Engineer: The target is a JAB-like toxin 1 domain-containing protein from Chryseobacterium: MILFLYNGKELNYFHFLAVNTNKEWNYSKLFKDGIFGDTTLYLITSQHRIGDVTTHGIPENYAKNGYTWLETGHSHPFGFLMKESGYFSTNWPSGFNSSGTIKPGDGDRKTFENNKAIMPEKAWIFLPTQQNPNIIYYNDKKFWFPNQNKENVHQ

The starting minibinder is: MEEKKIELTPRFLNIVMGSKGKDGSPIPPEDIIEAYLNGDEEKLKEIREKYPNPSDEEAEKAFKRAVKVYGLESEEDIEDLREIQNAFLRLNR

Predicted complex (target, then binder):
């Protein structure tokens, strides 16, 4: 299911859905200069099943068609993969080891790498079951927690 | 297979929850969510009084109607709608 929002509070809707459902959600913000004015798109999409691409290619398609992808992130709810992997996969992006080194295969890192030409400089993961940290940043080469990190202070 | 576009508007919540405010006003999803995320208990109390939850029977009828109105066909889309409805119902309990 795809939700398009337009009232400037779309990140709040994402947080609400991520906290109150057992699904992965993607948040994407895109922008395009227009002939009749600028357009900002806010896209919130659900992962239908564990392992599916949460964006369903939709923000990617907009970014390939004249939109600038300003921001993207998704939620990592409690999931089956964490139990089987023995890693804290819900606490950092898939495609990395806990040390921060690259782990071969499909996942968040590889998806970023494959779309690097259209991606923002970083993406984020929201951790709805965790309070400190509850945000992780990543790109195709590394992941990191917020600096001294105002989000950690606010928890 | 086709992605369904749903906007989170007062109309969406009126359809999914099967209710409106006691004065007939639409349910304000942005205000409910903001109050919840900020822990604004006075605002949440005001919202609960103005927009009481439907009965279980009414909620189920509203859910089935919403599935038809938005043309949801896949089990995954229908499941997503159910989880969204349940999330809003829990706010008012």
């Amino acid at each position: 299911m795809i939700l398009f929002l337009y009232n400037g509070k779309e990140l709040n809707y994402f947080h609400f859905l991520a906290v109150n459902t057992n699904k992965e959600w993607n948040y994407s913000k895109l922008f395009k200069d227009g002939i009749f004015g600028d357009t900002t798109l806010y896209l919130i999409t659900s992962q239908h099943r564990i392992g599916d691409v949460t964006t369903h290619g939709i923000p990617e398609n907009y970014a390939k068609n004249g939109y600038t992808w300003l921001e993207t992130g998704h939620s990592h709810p409690f999931g089956f993969l964490m139990k089987e992997s023995g890693y804290f996969s819900t606490n950092w992006p898939s495609g990395f080891n806990s040390s921060g080194t690259i782990k071969p295969g499909d996942g968040d890192r590889k998806t970023f790498e494959n779309n690097k030409a259209i991606m923002p400089e970083k993406a984020w993961i929201f951790l709805p079951t965790q309070q400190n940290p509850n945000i992780i940043y990543y790109n195709d080469k590394k992941f990191w927690f917020p600096n001294q990190n105002k989000e950690n202070v606010h928890q | 297979m086709e992605e369904k576009k749903i906007e989170l508007t007062p109309r969406f919540l009126n359809i999914v929850m099967g209710s409106k405010g006691k004065d007939g006003s639409p349910i304000p999803p942005e205000d409910i969510i903001e109050a919840y995320l900020n822990g604004d208990e006075e605002k949440l109390k005001e919202i609960r009084e103005k927009y009481p939850n439907p009965s279980d029977e009414e909620a189920e009828k509203a859910f089935k109607r919403a599935v038809k109105v938005y043309g949801l066909e896949s089990e995954e889309d229908i499941e997503d709608l159910r989880e969204i409805q349940n999330a809003f119902l829990r706010l008012n309990r």

Where do they meet?

Analyst: A binder strand pairs with the target's strand at Ile2 to Phe4. The binder's second helix lies against target Asn12, Tyr13 and Phe16, and its fifth reaches target Met1, Lys23, Ser46 and His48. All structures and binding effects here are computed, not measured.

Engineer: Is predicted binding impaired by Glu34Gln/Ala87Phe?

Analyst: Yes, impaired. In the starting design, Glu34 forms a salt bridge with target Lys9, and Ala87 rests on target Phe16. The variant has no reliable pose, so either lost charge or added bulk could be responsible.

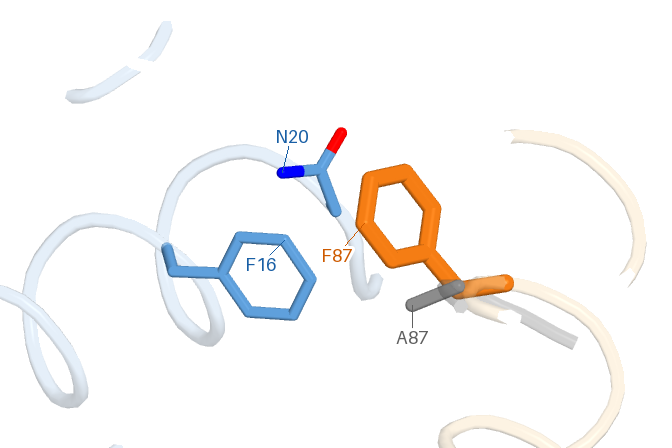
Ala87Phe beside target Phe16 and Asn20, with the old side chain gray, the new orange and target residues blue. Throughout, dashed lines are the polar contacts of just the one model drawn; the text counts only contacts that most of the models share.

Engineer: Should Lys5Tyr be considered a predicted gain-of-binding variant?

Analyst: No, it looks neutral. Lys5, on the binder's strand, touches target Phe4. Tyrosine adds contact with target Ile2 and a hydrogen bond to target Tyr62, while binder Leu37 loses target His15. The starting design remains the running best.

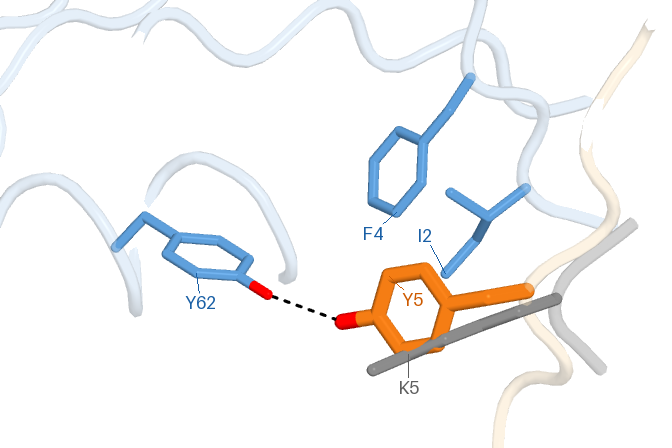
Lys5Tyr with target Ile2, Phe4 and Tyr62.

Engineer: Rank Ile6Glu/Glu34Lys/Glu73Ser/Asp80Leu against the running best: which is expected to bind more strongly?

Analyst: The running best; the variant finds no dependable pose. It puts charge where Ile6 meets hydrophobic target Met1 and Leu3, reverses the charge facing target Lys9, and removes Asp80's salt bridge to target Lys23. Glu73 has no lasting contact. No single replacement can be blamed.

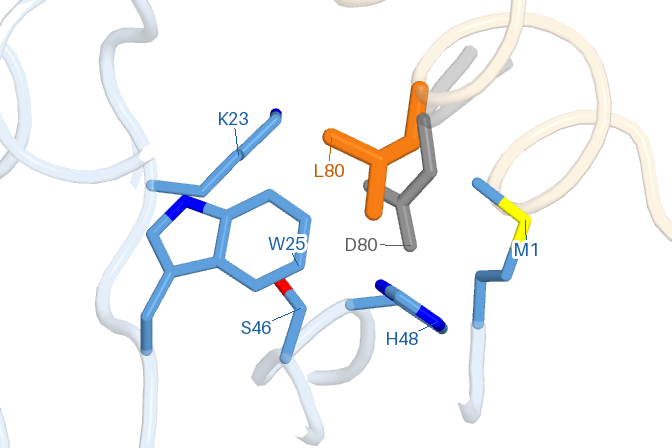
Asp80Leu with target Met1, Lys23, Trp25, Ser46 and His48.

Engineer: Suppose Lys5Met were present. Would this be a poorer binder?

Analyst: No, a better one by prediction, and it becomes the running best. Methionine covers target Ile2 as well as Phe4, and binder Leu8 gains a backbone hydrogen bond to that Phe4. Tyrosine reaches both residues without benefit, so a flexible, nonpolar chain may simply fit this surface better.

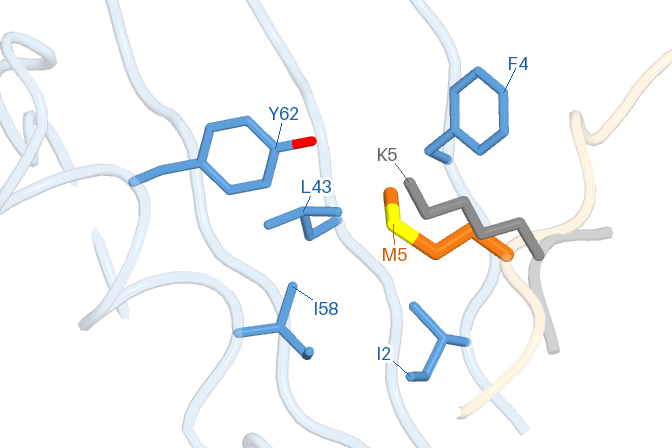
Lys5Met with target Ile2, Phe4, Leu43, Ile58 and Tyr62.

Engineer: Does Glu3Met/Val16Leu/Pro28Asp/Glu83Tyr push predicted affinity up or down?

Analyst: Up, and all four carry forward. Just before the binder's strand, Glu3 touches target Ile2 and hydrogen-bonds to target His56. Methionine gives up that bond but lies against both, plus target Met1 and His48. Tyr83 keeps the glutamate's contacts with target Thr21 and Lys23, while positions 16 and 28 make no stable contact. Broader packing may help, but the credit belongs to the group.

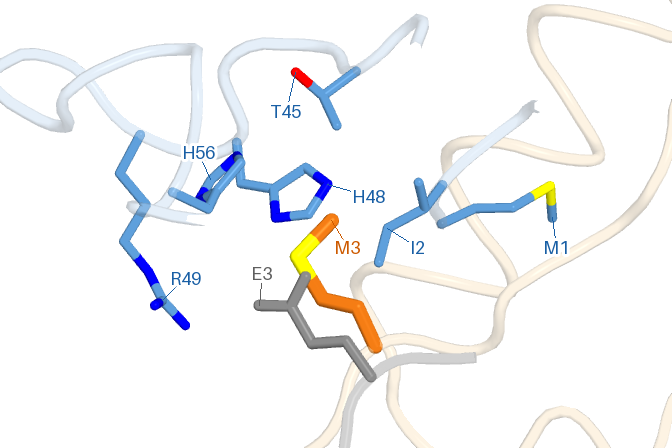
Glu3Met with target Met1, Ile2, Thr45, His48, Arg49 and His56.

Engineer: Is binding impaired by Ile6Val/Asp80Arg?

Analyst: Yes, the prediction is weaker. Valine preserves the strand pairing. Asp80, on the fifth helix, bridges to target Lys23 and hydrogen-bonds to target Ser46, His48 and the Met1 backbone. Arginine bonds instead to the target's His56 and Ser46 backbone. Placing a positive charge near that lysine is the likelier cost, though it is not isolated.

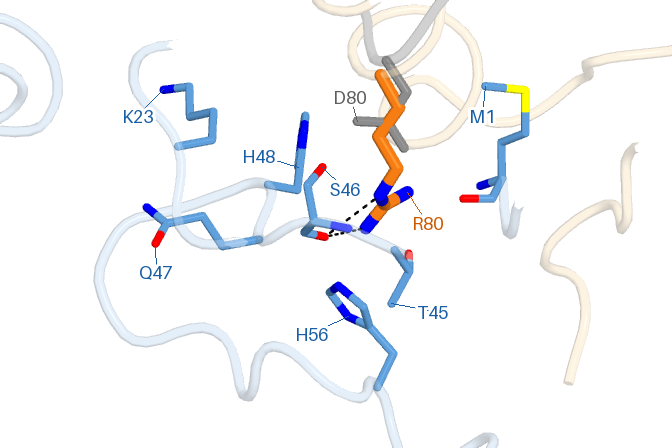
Asp80Arg with target Met1, Lys23, Thr45, Ser46, Gln47, His48 and His56.

Engineer: Should Glu76Lys/Asp77Asn be considered a gain-of-binding variant?

Analyst: No, it is predicted to lose binding. Lysine still touches target His48 but forfeits Glu76's salt bridge with target Arg49. Asp77 hydrogen-bonds to the backbone of target Met1, which asparagine only grazes. This patch seems to prefer acidic partners.

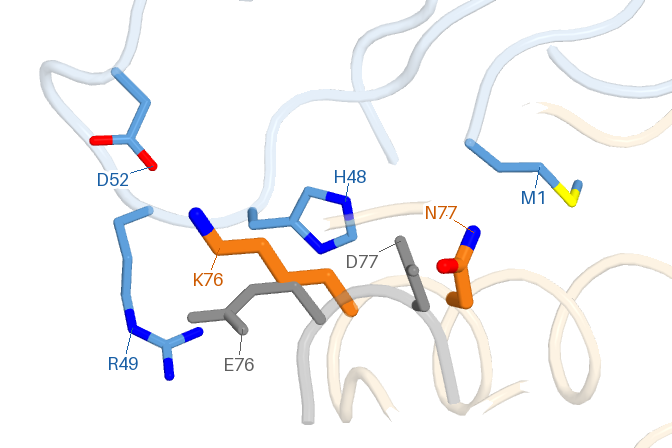
Glu76Lys/Asp77Asn with target Met1, His48, Arg49 and Asp52.

Engineer: Rank Asp77Asn alone against the running best.

Analyst: The running best is predicted to bind far more strongly. Asparagine keeps the hydrogen bond to target Met1 here but loses the packing. Met1 begins the modelled chain, so aspartate's charge may suit its amino terminus. The contacts do not explain why this fares worse than the pair.

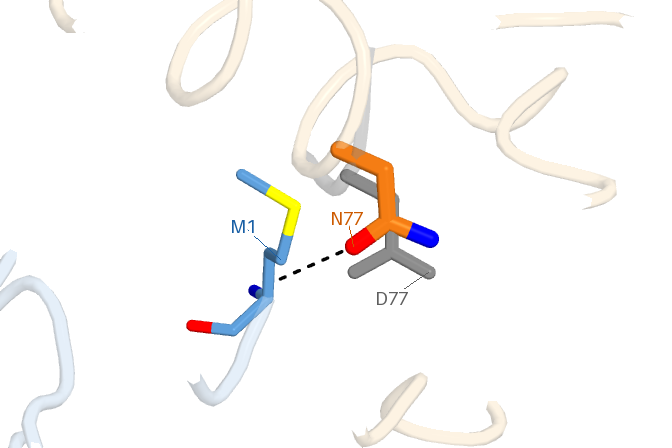
Asp77Asn with target Met1.

Engineer: Suppose Ile15Leu/Tyr36Arg were present. Would the binder be poorer?

Analyst: No, it is modelled as better, and becomes the running best. Position 15 makes no consistent target contact. On the second helix, Arg36 lies against target Phe16 as tyrosine does, and arginine can pair favorably with an aromatic ring. Binder Ile32 also gains contact with Phe16, and binder Glu79 bridges to target Lys23. Which replacement matters is unresolved.

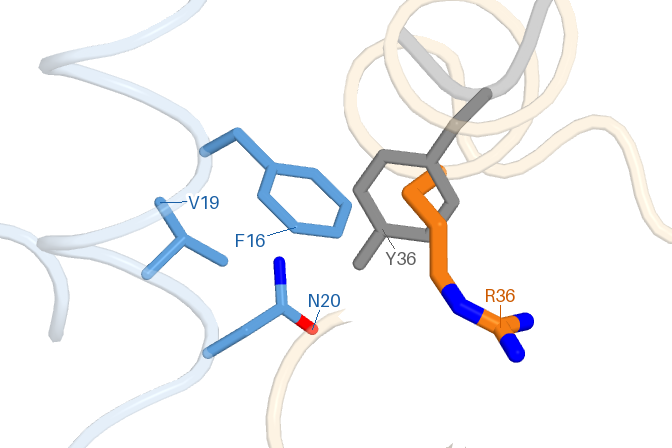
Tyr36Arg with target Phe16, Val19 and Asn20.

Engineer: Does Asp80Leu on its own move affinity up or down?

Analyst: Far down, in the prediction. Leucine fits against target Met1, Lys23, Trp25 and Ser46, but forms none of aspartate's hydrogen bonds or its salt bridge. Hydrophobic contact apparently cannot replace that polar network.

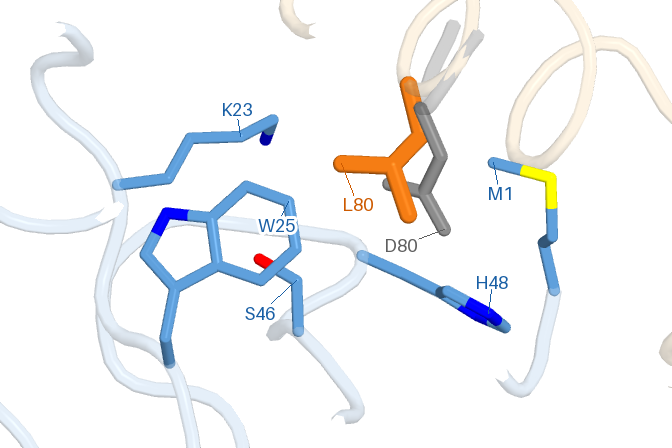
Asp80Leu with target Met1, Lys23, Trp25, Ser46 and His48.

Engineer: Is binding impaired by Leu8Ile/Glu30Phe/Asp80Gln/Ala87Gln?

Analyst: Yes, severely by prediction, with no trustworthy pose. In the running best, Leu8 nestles among target Leu3, Leu5 and Tyr13, Glu30 only brushes the target, and Ala87 meets target Phe16 and Asn20. Losing Asp80's charge could contribute, as could the changes of shape.

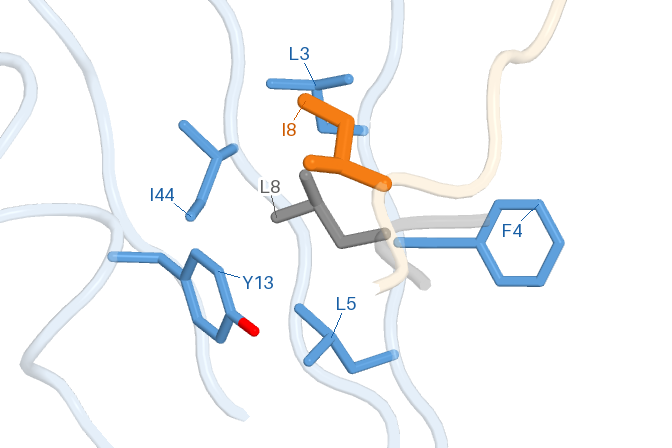
Leu8Ile, laid onto the earlier design's pose, with target Leu3, Phe4, Leu5, Tyr13 and Ile44.

Engineer: Should Leu13Met be considered a gain-of-binding variant?

Analyst: No, it shows a large predicted loss. Leu13, in the binder's first helix, only skims target Tyr13, and methionine makes no persistent contact. Yet the pose moves, the strand makes different backbone bonds, and binder Met3 loses target Ile2, His48 and His56. Leucine may support the fold that positions the strand.

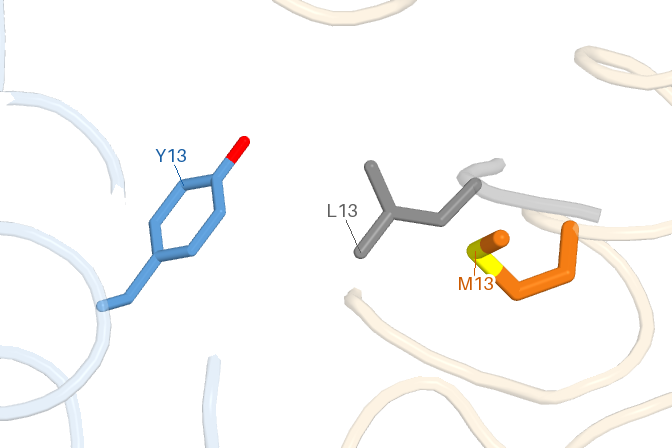
Leu13Met with target Tyr13.

Engineer: Rank Ala87Asp against the running best.

Analyst: The running best is expected to bind much more strongly, and the variant has no credible pose. Ala87 sits against target Phe16 and Asn20, where burying a charge is probably costly. The variants with phenylalanine or glutamine here also lose, consistent with a tight space, although both carry other replacements.

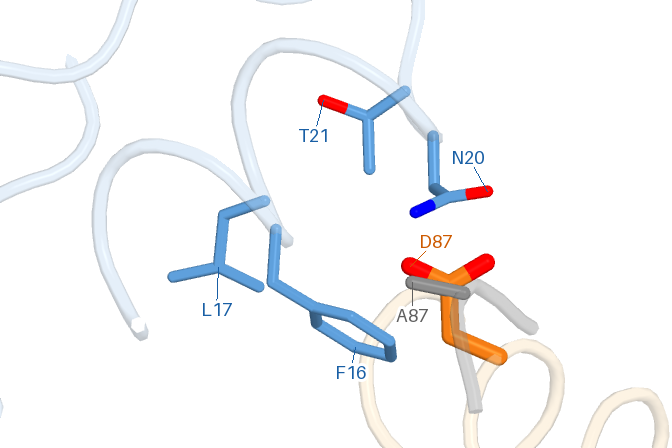
Ala87Asp with target Phe16, Leu17, Asn20 and Thr21.

Engineer: Suppose Glu7Asp/Asp77Met were present. Would the binder be poorer?

Analyst: Yes, much poorer as modelled, and its placement is uncertain. The variant shortens Glu7, which lies on target Phe4, and removes the acid bonding to target Met1. That fits the Asp77Asn result, though Glu7Asp may contribute.

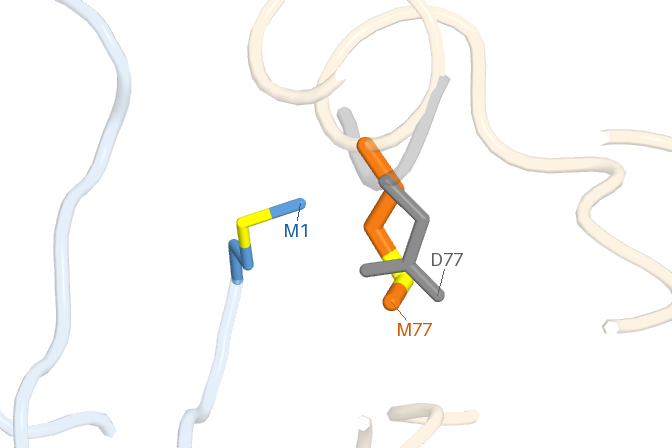
Asp77Met with target Met1.

Engineer: I'd welcome your opinion on whether Leu8Ala/Ile33Val pushes affinity up or down.

Analyst: Sharply down, by prediction. Just past the binder's strand, alanine keeps the backbone bond to target Phe4 and contact with target Leu5, but loses target Leu3 and Tyr13. Val33 retains isoleucine's contacts with target Asn12, Tyr13 and Phe16. An underfilled pocket at position 8 is the likelier cause.

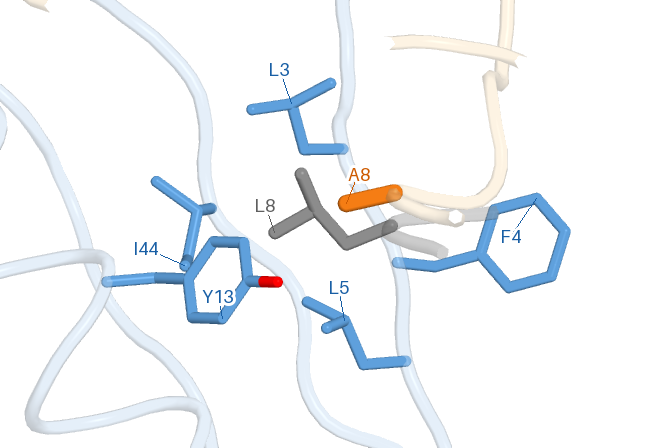
Leu8Ala with target Leu3, Phe4, Leu5, Tyr13 and Ile44.

Engineer: Which design is best overall?

Analyst: The one carrying Glu3Met/Lys5Met/Ile15Leu/Val16Leu/Pro28Asp/Tyr36Arg/Glu83Tyr, with a confidently modelled interface and far stronger predicted binding than the start: MEMKMIELTPRFLNLLMGSKGKDGSPIDPEDIIEARLNGDEEKLKEIREKYPNPSDEEAEKAFKRAVKVYGLESEEDIEDLRYIQNAFLRLNR

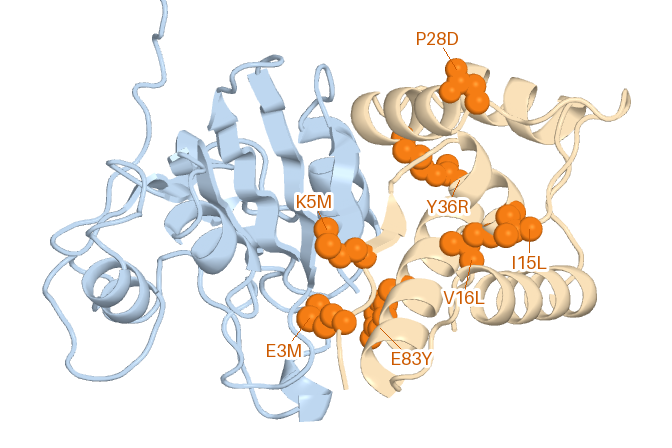
The final complex, with the target pale blue, the binder pale orange and side chains that differ from the start as orange spheres.

Engineer: What does this target want from a binder?

Analyst: The predictions favor a strand paired with target Ile2 to Phe4 and lined with hydrophobic side chains: Met5, Ile6, a full-sized Leu8 and, with less direct evidence, Met3. Around target Phe16, they favor packing from binder Ile32, Ile33, Arg36 and Phe88, with a small Ala87. They also favor acids on the fifth helix, chiefly Asp77 at target Met1 and Asp80 at target Lys23, Ser46 and His48, with Glu76 facing target Arg49. They argue against neutralizing or reversing those charges, putting charge or probably bulk at position 87, and disturbing binder Leu13, however little of the target it touches.